Biochemist: How does an antibody grip a surface rich in arginine and lysine, whose positive charges sit on long, flexible, partly greasy side chains? That is the problem at this site on the penicillinase repressor from Idiomarinaceae.

The target is: MKLGELETLILKLIWESGGGSVKDVYNRVKPLRALTQNTVQSTLERLYRKGLLTRKKQGHAFIYASKLTKEQLTAQLLTQLMAEFDSDPSMTIAAFVEQNQAISDEKMQQLRQLVNALKAQESGDA

The starting antibody Fv is: VH: QVQLVQSGAEVKKPGASVKVSCKGSGYTFIDYIMHWVRQAPGQRLEWIGEIYFANSNIKYNQKFKGRVTLTVDISASTAYMELSSLRSEDTAVYYCAREDDDEDFYGAMTIWGQGTLVTVSS VL: DVVMTQSPLSLPVTPGEPASISCRSSQSVSLSGGGSYLNWYLQKPGQSPQLLIYGVSNRFSGVPDRFSGSGSGTDFTLKISRVEAEDVGVYYCMQLDDDTFTFGQGTKVEIK

Co-folded model of the target and the binder:
């Protein structure tokens, strides 16, 4: 999966705001980028068609929301990379944890629990 | 150059299934949407559905939901459309068409396959 | 369901003269947020469709400037300023509504 620069910006804004209409998102993008409301609309619809947003009709407008948290999307991208390199999930996550030296013992325990939950899900899928 | 090459013509009996392939050449990345469109003889073009290659996210025309299955094989750069419970009305040329992942070309099918004739007769 | 209606369905033309094709939708083609996503395709005899116009009025790469698109709301027009022999074929408008791509019936352009 590849996300464009504008797609990534819009996802970040949706995670920050909780979502909204095309007009709501356009008003948040407008100070950051010189673009039209039509461009924001097509980008939101493409994110929806990529399965990254949900939308619900409210009156005459769609209200867009993220289908995934930023952490869930990050986990999906990690899974894609691990599959691409045929890497072991537990060893890859261990290497990631080692590279982040500021992790407390409490957070380390939380990460181990999440790793075990992920292994259980992959075993059920394989 | 990017090209879409479809599988050859098929003759089927009513009630059977058909699976049409669409192979991309000239590119290796699959961050595109593949559309399927059909054209019965003397009839208009009719949109069947779309699939996002990267995660197999699919949208179907409601008319075909339940009879059509869209799939991709990422390693082969190939999209497939399977239509089941064939009827004589399903006799048509079936096209694959690629939509570029570009905000400027939203909804535009910029590259089309050569078409696959599917004939359903008793 | 949205219905796309083209007029005329058959258009015999004399080379060098202008041609105009109308496309009307039964409902507004604007997505939520007001944009119009209407495309025009040409299917030449024995060929696959090819994109001519996207986003109502934008010519696709390599399309001659004698082709122009216009319109808004429910009414759209493709114009050919001077028809050439190579322009024969069936012209389709296509709209994107909320969940579906819908084509018009087609307009067959032939040389008189």
């Amino acid at each position: 999966m590849k996300l464009g620069e504008l797609e990534t910006l819009i996802l970040k804004l949706i995670w920050e705001s909780g979502g909204g209409s095309v007009k709501d998102v356009y008003n948040r993008v407008k100070p950051l980028r010189a673009l039209t409301q039509n461009t924001v609309q097509s980008t939101l619809e493409r994110l929806y068609r990529k399965g990254l947003l949900t939308r619900k009709k409210q009156g005459h407008a769609f209200i867009y929301a993220s289908k995934l948290t930023k952490e869930q999307l990050t986990a999906q991208l990690l899974t894609q990379l691990m599959a691409e390199f045929d890497s072991d999930p537990s060893m890859t996550i261990a290497a990631f944890v080692e590279q982040n030296q500021a992790i407390s013992d409490e957070k380390m325990q939380q990460l181990r629990q999440l790793v075990n939950a992920l292994k259980a899900q992959e075993s059920g899928d394989a | 150059q990017v090209q879409l090459v479809q599988s050859g013509a098929e003759v089927k009996k009513p009630g059977a299934s058909v699976k049409v392939s669409c192979k991309g050449s000239g590119y290796t990345f699959i961050d595109y949407i593949m559309h399927w469109v059909r054209q019965a003889p003397g009839q208009r073009l009719e949109w069947i559905g779309e699939i996002y290659f990267a995660n197999s996210n699919i949208k179907y025309n409601q008319k075909f939901k339940g009879r059509v299955t869209l799939t991709v094989d990422i390693s082969a750069s190939t999209a497939y459309m399977e239509l089941s419970s064939l009827r004589s009305e399903d006799t048509a040329v079936y096209y694959c068409a690629r939509e570029d992942d570009d905000e400027d070309f939203y909804g535009a099918m910029t590259i089309w396959g050569q078409g696959t004739l599917v004939t359903v007769s008793s | 369901d949205v219905v796309m209606t083209q007029s005329p369905l058959s258009l015999p033309v004399t080379p060098g003269e202008p041609a105009s094709i109308s496309c009307r939708s039964s409902q507004s083609v604007s997505l939520s947020g007001g944009g119009s996503y209407l495309n025009w395709y040409l299917q030449k005899p024995g060929q696959s469709p090819q994109l001519l116009i996207y986003g109502v009025s934008n010519r696709f790469s390599g399309v001659p400037d004698r082709f122009s698109g216009s319109g808004s709301g429910t009414d759209f027009t493709l114009k050919i300023s001077r028809v050439e022999a190579e322009d024969v074929g069936v012209y389709y408008c296509m709209q994107l509504d909320d969940d579906t791509f819908t084509f018009g019936q087609g307009t067959k352009v032939e040389i008189k």

Structural biologist: The structures here are modeled, so every binding effect is a prediction rather than a measurement. Numbering is sequential along each chain, with no antibody scheme applied. At the start, heavy-chain carboxylates meet Arg46, Arg49 and Lys50 on a target helix, while the light chain reaches target Gln41, Arg55 and Phe62.

Biochemist: Does heavy-chain Ile33Met weaken or strengthen the association with the target?

Structural biologist: It strengthens it, in the prediction. Both side chains rest against target Arg49 from CDR-H1, and light-chain Asp98 loses its packing against target Phe62. Unbranched methionine may adapt better to the arginine, though the contacts alone don't explain the gain. This variant becomes the baseline, the design that later substitutions are made on and judged against.

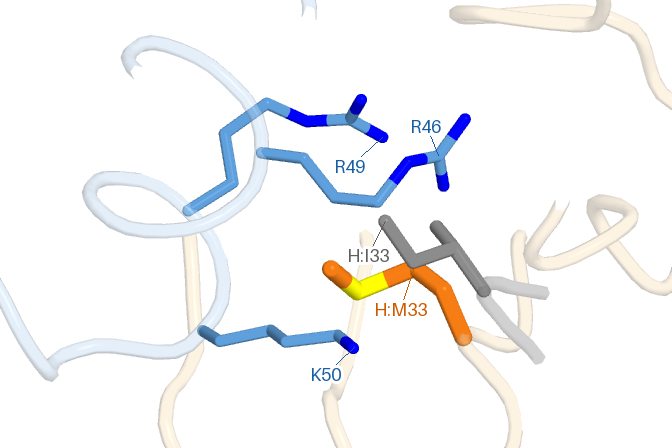
Heavy-chain Ile33Met beside target Arg46, Arg49 and Lys50, with the old side chain gray, the new one orange and target residues blue. Throughout, dashed lines are the polar contacts of just the one model drawn; a bond that most other predictions lack is treated as absent in the text.

Biochemist: True or false: light-chain Leu31Phe would outperform the baseline.

Structural biologist: False, the two are predicted to tie. Leucine in this CDR-L1 position lies against target Gln41, and phenylalanine reaches Glu45 as well. Laying a nonpolar ring beside that acidic residue apparently adds little. Leucine stays.

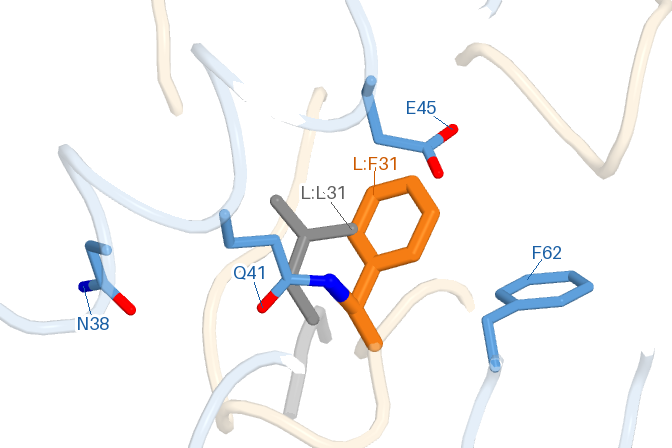
Light-chain Leu31Phe with target Asn38, Gln41, Glu45 and Phe62.

Biochemist: Does heavy-chain Glu99Ser/light-chain Leu31Ile tend to improve or spoil binding?

Structural biologist: It tends to spoil predicted binding. Glu99, in CDR-H3, forms salt bridges with target Arg46 and Arg49, whereas serine finds no lasting partner. Heavy-chain Asp100 also loses its backbone hydrogen bond to Arg46, and the isoleucine only grazes target Gln41. Losing the charge pairs is the likeliest cause, but the substitutions aren't separated. Neither is kept.

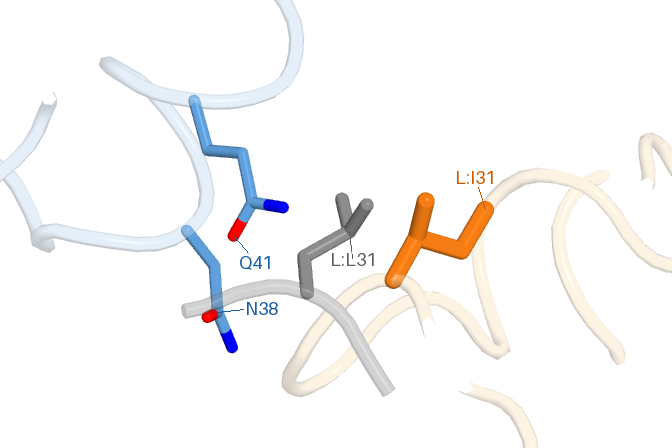
Light-chain Leu31Ile with target Asn38 and Gln41.

Biochemist: What's the effect of light-chain Leu31Ala/Asp98Gly?

Structural biologist: Positive, as modeled. Alanine gives up most of leucine's contact with target Gln41. In CDR-L3, Asp98 only brushes target Arg55 and Phe62, and glycine sits just as lightly by Glu45, Tyr48, Arg49 and Arg55. Nearby, light-chain Tyr37 now meets Gln41, and light-chain Asp97 gains a backbone hydrogen bond to Arg55. Heavy-chain Asp101 loses a salt bridge with target Lys50 but escapes the like charge of target Glu7.

Smaller residues may let their neighbors settle, though neither substitution can take the credit alone. Both enter the baseline.

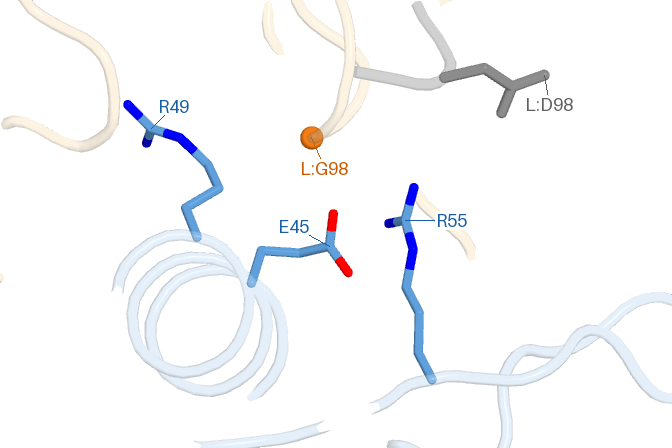
Light-chain Asp98Gly with target Glu45, Arg49 and Arg55, the old binder superimposed on the new pose.

Biochemist: What would you expect from heavy-chain Asn57Tyr/light-chain Phe101Gln?

Structural biologist: Expect much weaker binding. Asn57, in CDR-H2, hydrogen-bonds to the backbone of target Arg49 and fits against Lys50 and Gly51; tyrosine merely leans on Arg49. Phe101, in CDR-L3, also lies against that arginine, and glutamine lets go of it. Heavy-chain contacts with target Met1 and Lys2 drop away too, despite a new bond from heavy-chain Asn55 to the Arg49 backbone. Either substitution could be responsible, and the baseline stands.

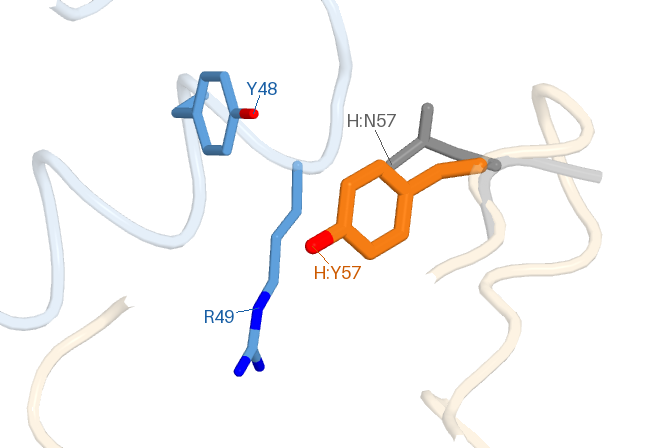
Heavy-chain Asn57Tyr with target Tyr48 and Arg49, the old binder superimposed on the new pose.

Biochemist: Does heavy-chain Met33Tyr weaken or strengthen the association?

Structural biologist: It weakens it, by prediction. Tyrosine touches target Arg49 as methionine does, but CDR-H3 contacts shift. Heavy-chain Asp102 loses its backbone hydrogen bond to target Arg46, and heavy-chain Tyr106 leaves target Ser42, although heavy-chain Asp101 regains target Lys50. The hydroxyl-bearing ring may be awkward to accommodate beside that loop. Methionine stays.

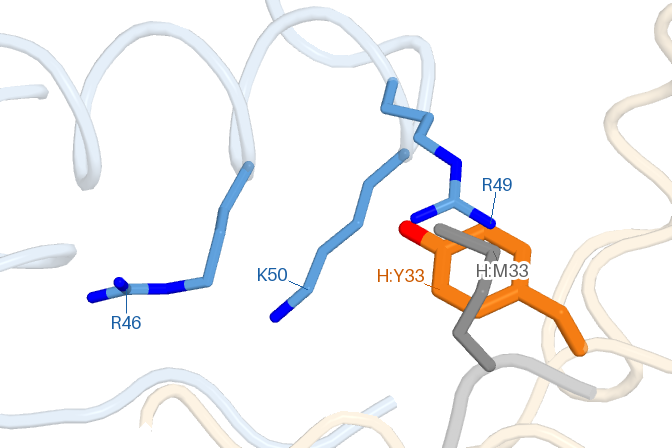
Heavy-chain Met33Tyr with target Arg46, Arg49 and Lys50.

Biochemist: True or false: heavy-chain Ala54Val would bind better than the baseline.

Structural biologist: False, the computed result is about even. Valine keeps this CDR-H2 alanine's contact with target Met1 and adds Gln80, so touching more of the target needn't help. Alanine remains.

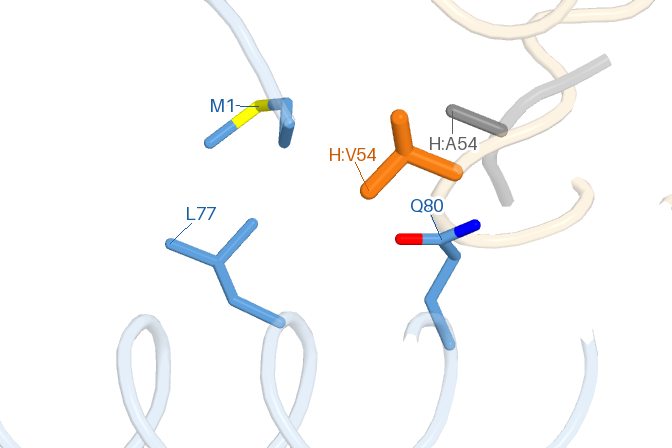
Heavy-chain Ala54Val with target Met1, Leu77 and Gln80.

Biochemist: Is heavy-chain Tyr52Asn likely to improve binding or spoil it?

Structural biologist: It is predicted to spoil it badly. The CDR-H2 tyrosine lies against target Met1 and Lys50. Asparagine trades that packing for a hydrogen bond to the Lys50 backbone, and light-chain Gly35 loses its backbone bond to target Asn38. A broad ring suits methionine and the hydrocarbon stem of lysine, and a small amide probably can't replace that surface. Tyrosine is retained.

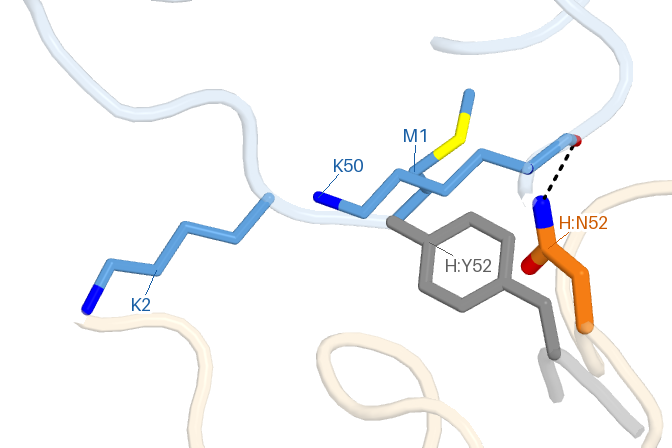
Heavy-chain Tyr52Asn with target Met1, Lys2 and Lys50.

Biochemist: Briefly, what's the effect of heavy-chain Asn57Asp/Glu103Phe?

Structural biologist: Strongly negative, in the model. Aspartate stays against target Lys50 and Gly51, but its hydrogen bond goes to the backbone of Gly51 instead of Arg49. Phenylalanine in CDR-H3 keeps glutamate's contact with target Leu6 and adds Glu7, Thr43 and a backbone bond to Ser42. Elsewhere, hydrogen bonds to target Lys2 and Asn38 disappear.

Unlike asparagine, charged aspartate cannot donate to a backbone carbonyl. That may matter, but so may losing the glutamate near a basic surface. The baseline is unchanged.

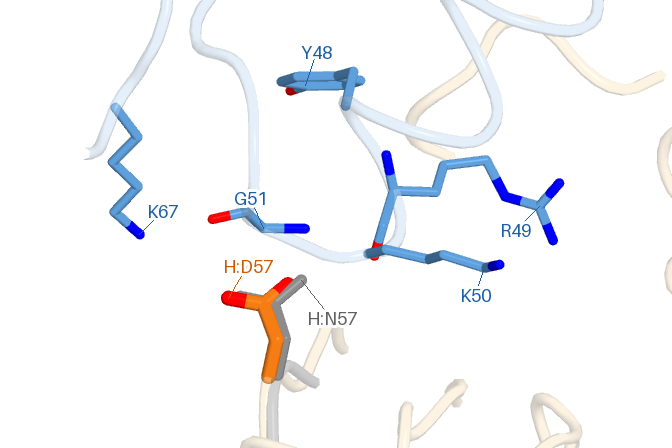
Heavy-chain Asn57Asp with target Tyr48, Arg49, Lys50, Gly51 and Lys67.

Biochemist: What would you expect if light-chain Ala31Tyr were applied?

Structural biologist: Expect stronger binding, probably. Alanine hardly reaches target Gln41, while tyrosine spreads across Gln41, Glu45 and Phe62 and hydrogen-bonds to Glu45. Heavy-chain Asp31 does lose its bond to the target Lys2 backbone. Since phenylalanine only ties with leucine here, the hydroxyl plausibly makes the difference, although that comparison uses an earlier baseline. Tyrosine is carried forward.

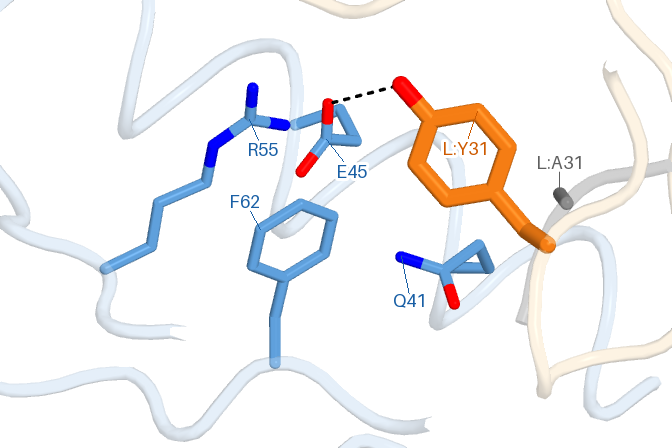
Light-chain Ala31Tyr with target Gln41, Glu45, Arg55 and Phe62.

Biochemist: Does heavy-chain Asn57His/Asp100Trp weaken or strengthen the association?

Structural biologist: It greatly weakens the modeled association. Histidine preserves the packing against target Lys50 and Gly51 but lacks asparagine's bond to the Arg49 backbone. Tryptophan forfeits Asp100's backbone bond to target Arg46 and makes no stable contact. New CDR-H3 hydrogen bonds to target Thr39, Ser42 and Arg46 apparently don't compensate. The blame can't be divided, and both are dropped.

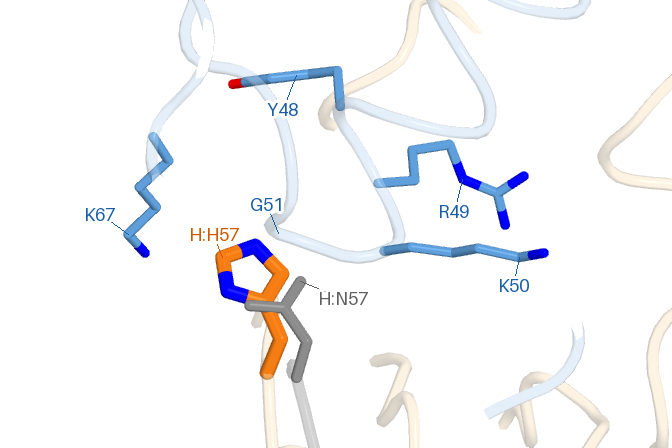
Heavy-chain Asn57His with target Tyr48, Arg49, Lys50, Gly51 and Lys67.

Biochemist: True or false: light-chain Phe101Tyr would outperform the baseline.

Structural biologist: False, it is predicted to underperform. Packing against target Arg49 gives way to a hydrogen bond, and CDR-H2 loses packing against target Met1 and Lys50. Heavy-chain Asp101 gains salt bridges to target Arg46 and Lys50 but approaches the negative Glu7. Making room for the hydroxyl may disturb the wider fit, so phenylalanine stays.

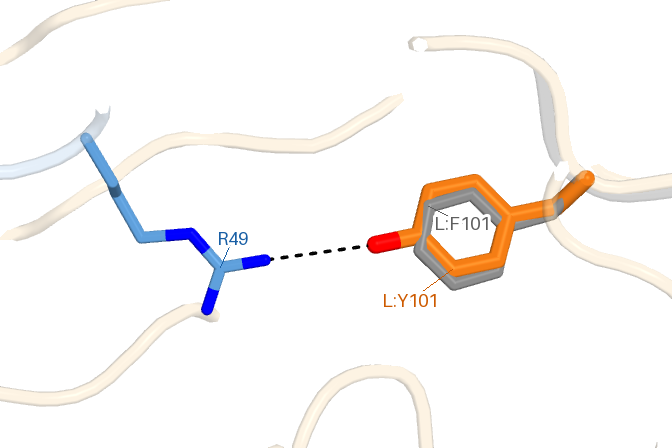
Light-chain Phe101Tyr with target Arg49, the old binder superimposed on the new pose.

Biochemist: Does heavy-chain Met33Phe/Phe105Ser tend to improve or spoil binding?

Structural biologist: It seems to do neither in the prediction. Position 33 still rests on target Arg49, and position 105 only skims target Arg46 with either side chain. Among other shifts, heavy-chain Asp101 gains a salt bridge to Arg46 while nearing target Glu7, and CDR-H2 sheds some packing. The substitutions could each be neutral or could cancel. Neither is adopted.

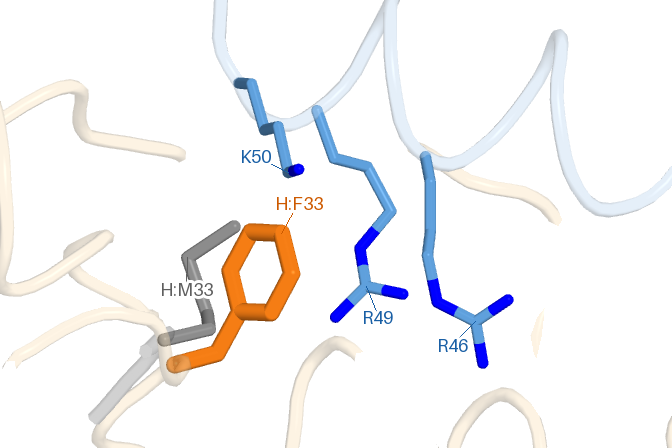
Heavy-chain Met33Phe with target Arg46, Arg49 and Lys50.

Biochemist: What does heavy-chain Lys59Leu do to binding?

Structural biologist: The computed effect is negative. This CDR-H2 lysine lies along target Tyr48 and hydrogen-bonds to it, whereas leucine makes only glancing contact with Tyr48 and Arg49. CDR-H1 picks up contacts with target Met1, Lys2 and Lys50, but lysine's reach and polar tip seem to be worth more. Lysine stays.

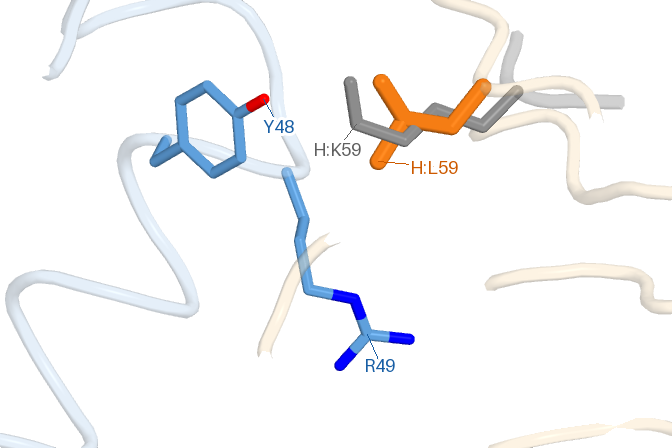
Heavy-chain Lys59Leu with target Tyr48 and Arg49.

Biochemist: Which variant comes out best overall?

Structural biologist: The one carrying heavy-chain Ile33Met and light-chain Leu31Tyr/Asp98Gly relative to the start. Its predicted binding is far better than the starting design's, with moderate confidence in the modeled interface.

Its sequence is: VH: QVQLVQSGAEVKKPGASVKVSCKGSGYTFIDYMMHWVRQAPGQRLEWIGEIYFANSNIKYNQKFKGRVTLTVDISASTAYMELSSLRSEDTAVYYCAREDDDEDFYGAMTIWGQGTLVTVSS VL: DVVMTQSPLSLPVTPGEPASISCRSSQSVSYSGGGSYLNWYLQKPGQSPQLLIYGVSNRFSGVPDRFSGSGSGTDFTLKISRVEAEDVGVYYCMQLDGDTFTFGQGTKVEIK

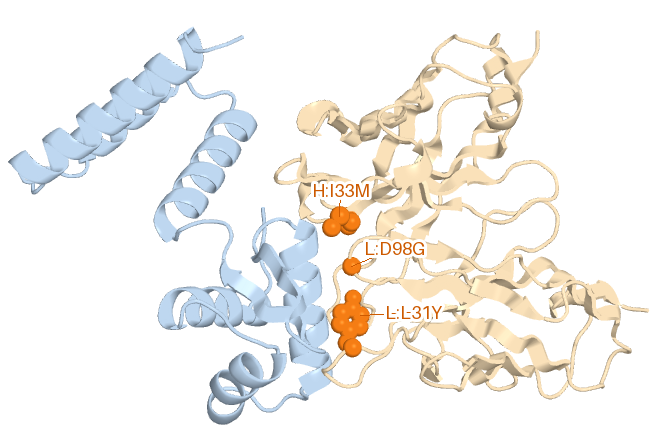
The whole final complex, with the target pale blue, the binder pale orange and side chains that differ from the start as orange spheres.

Biochemist: So what does this target want from a binder?

Structural biologist: The predictions favor meeting its basic residues with both charge and packing. Heavy-chain Glu50 and Glu99 supply carboxylates for target Arg49, and Glu99 also serves Arg46. Heavy-chain Met33 and Tyr106 and light-chain Phe101 surround Arg49 with flexible or aromatic surface.

In heavy-chain CDR-H2, they favor a ring at 52 for target Met1 and Lys50, and a long hydrogen-bond donor at 59 for target Tyr48. Asparagine at 57 also looks preferred, though its replacements all come paired with other substitutions. In the light chain, they favor tyrosine at 31, bonding to target Glu45, and possibly glycine at 98.

They disfavor tyrosine at heavy-chain 33 or light-chain 101, and variants that give up the central salt bridges or established packing. Extra contacts elsewhere, even hydrogen bonds, are not reliably predicted to repay those losses.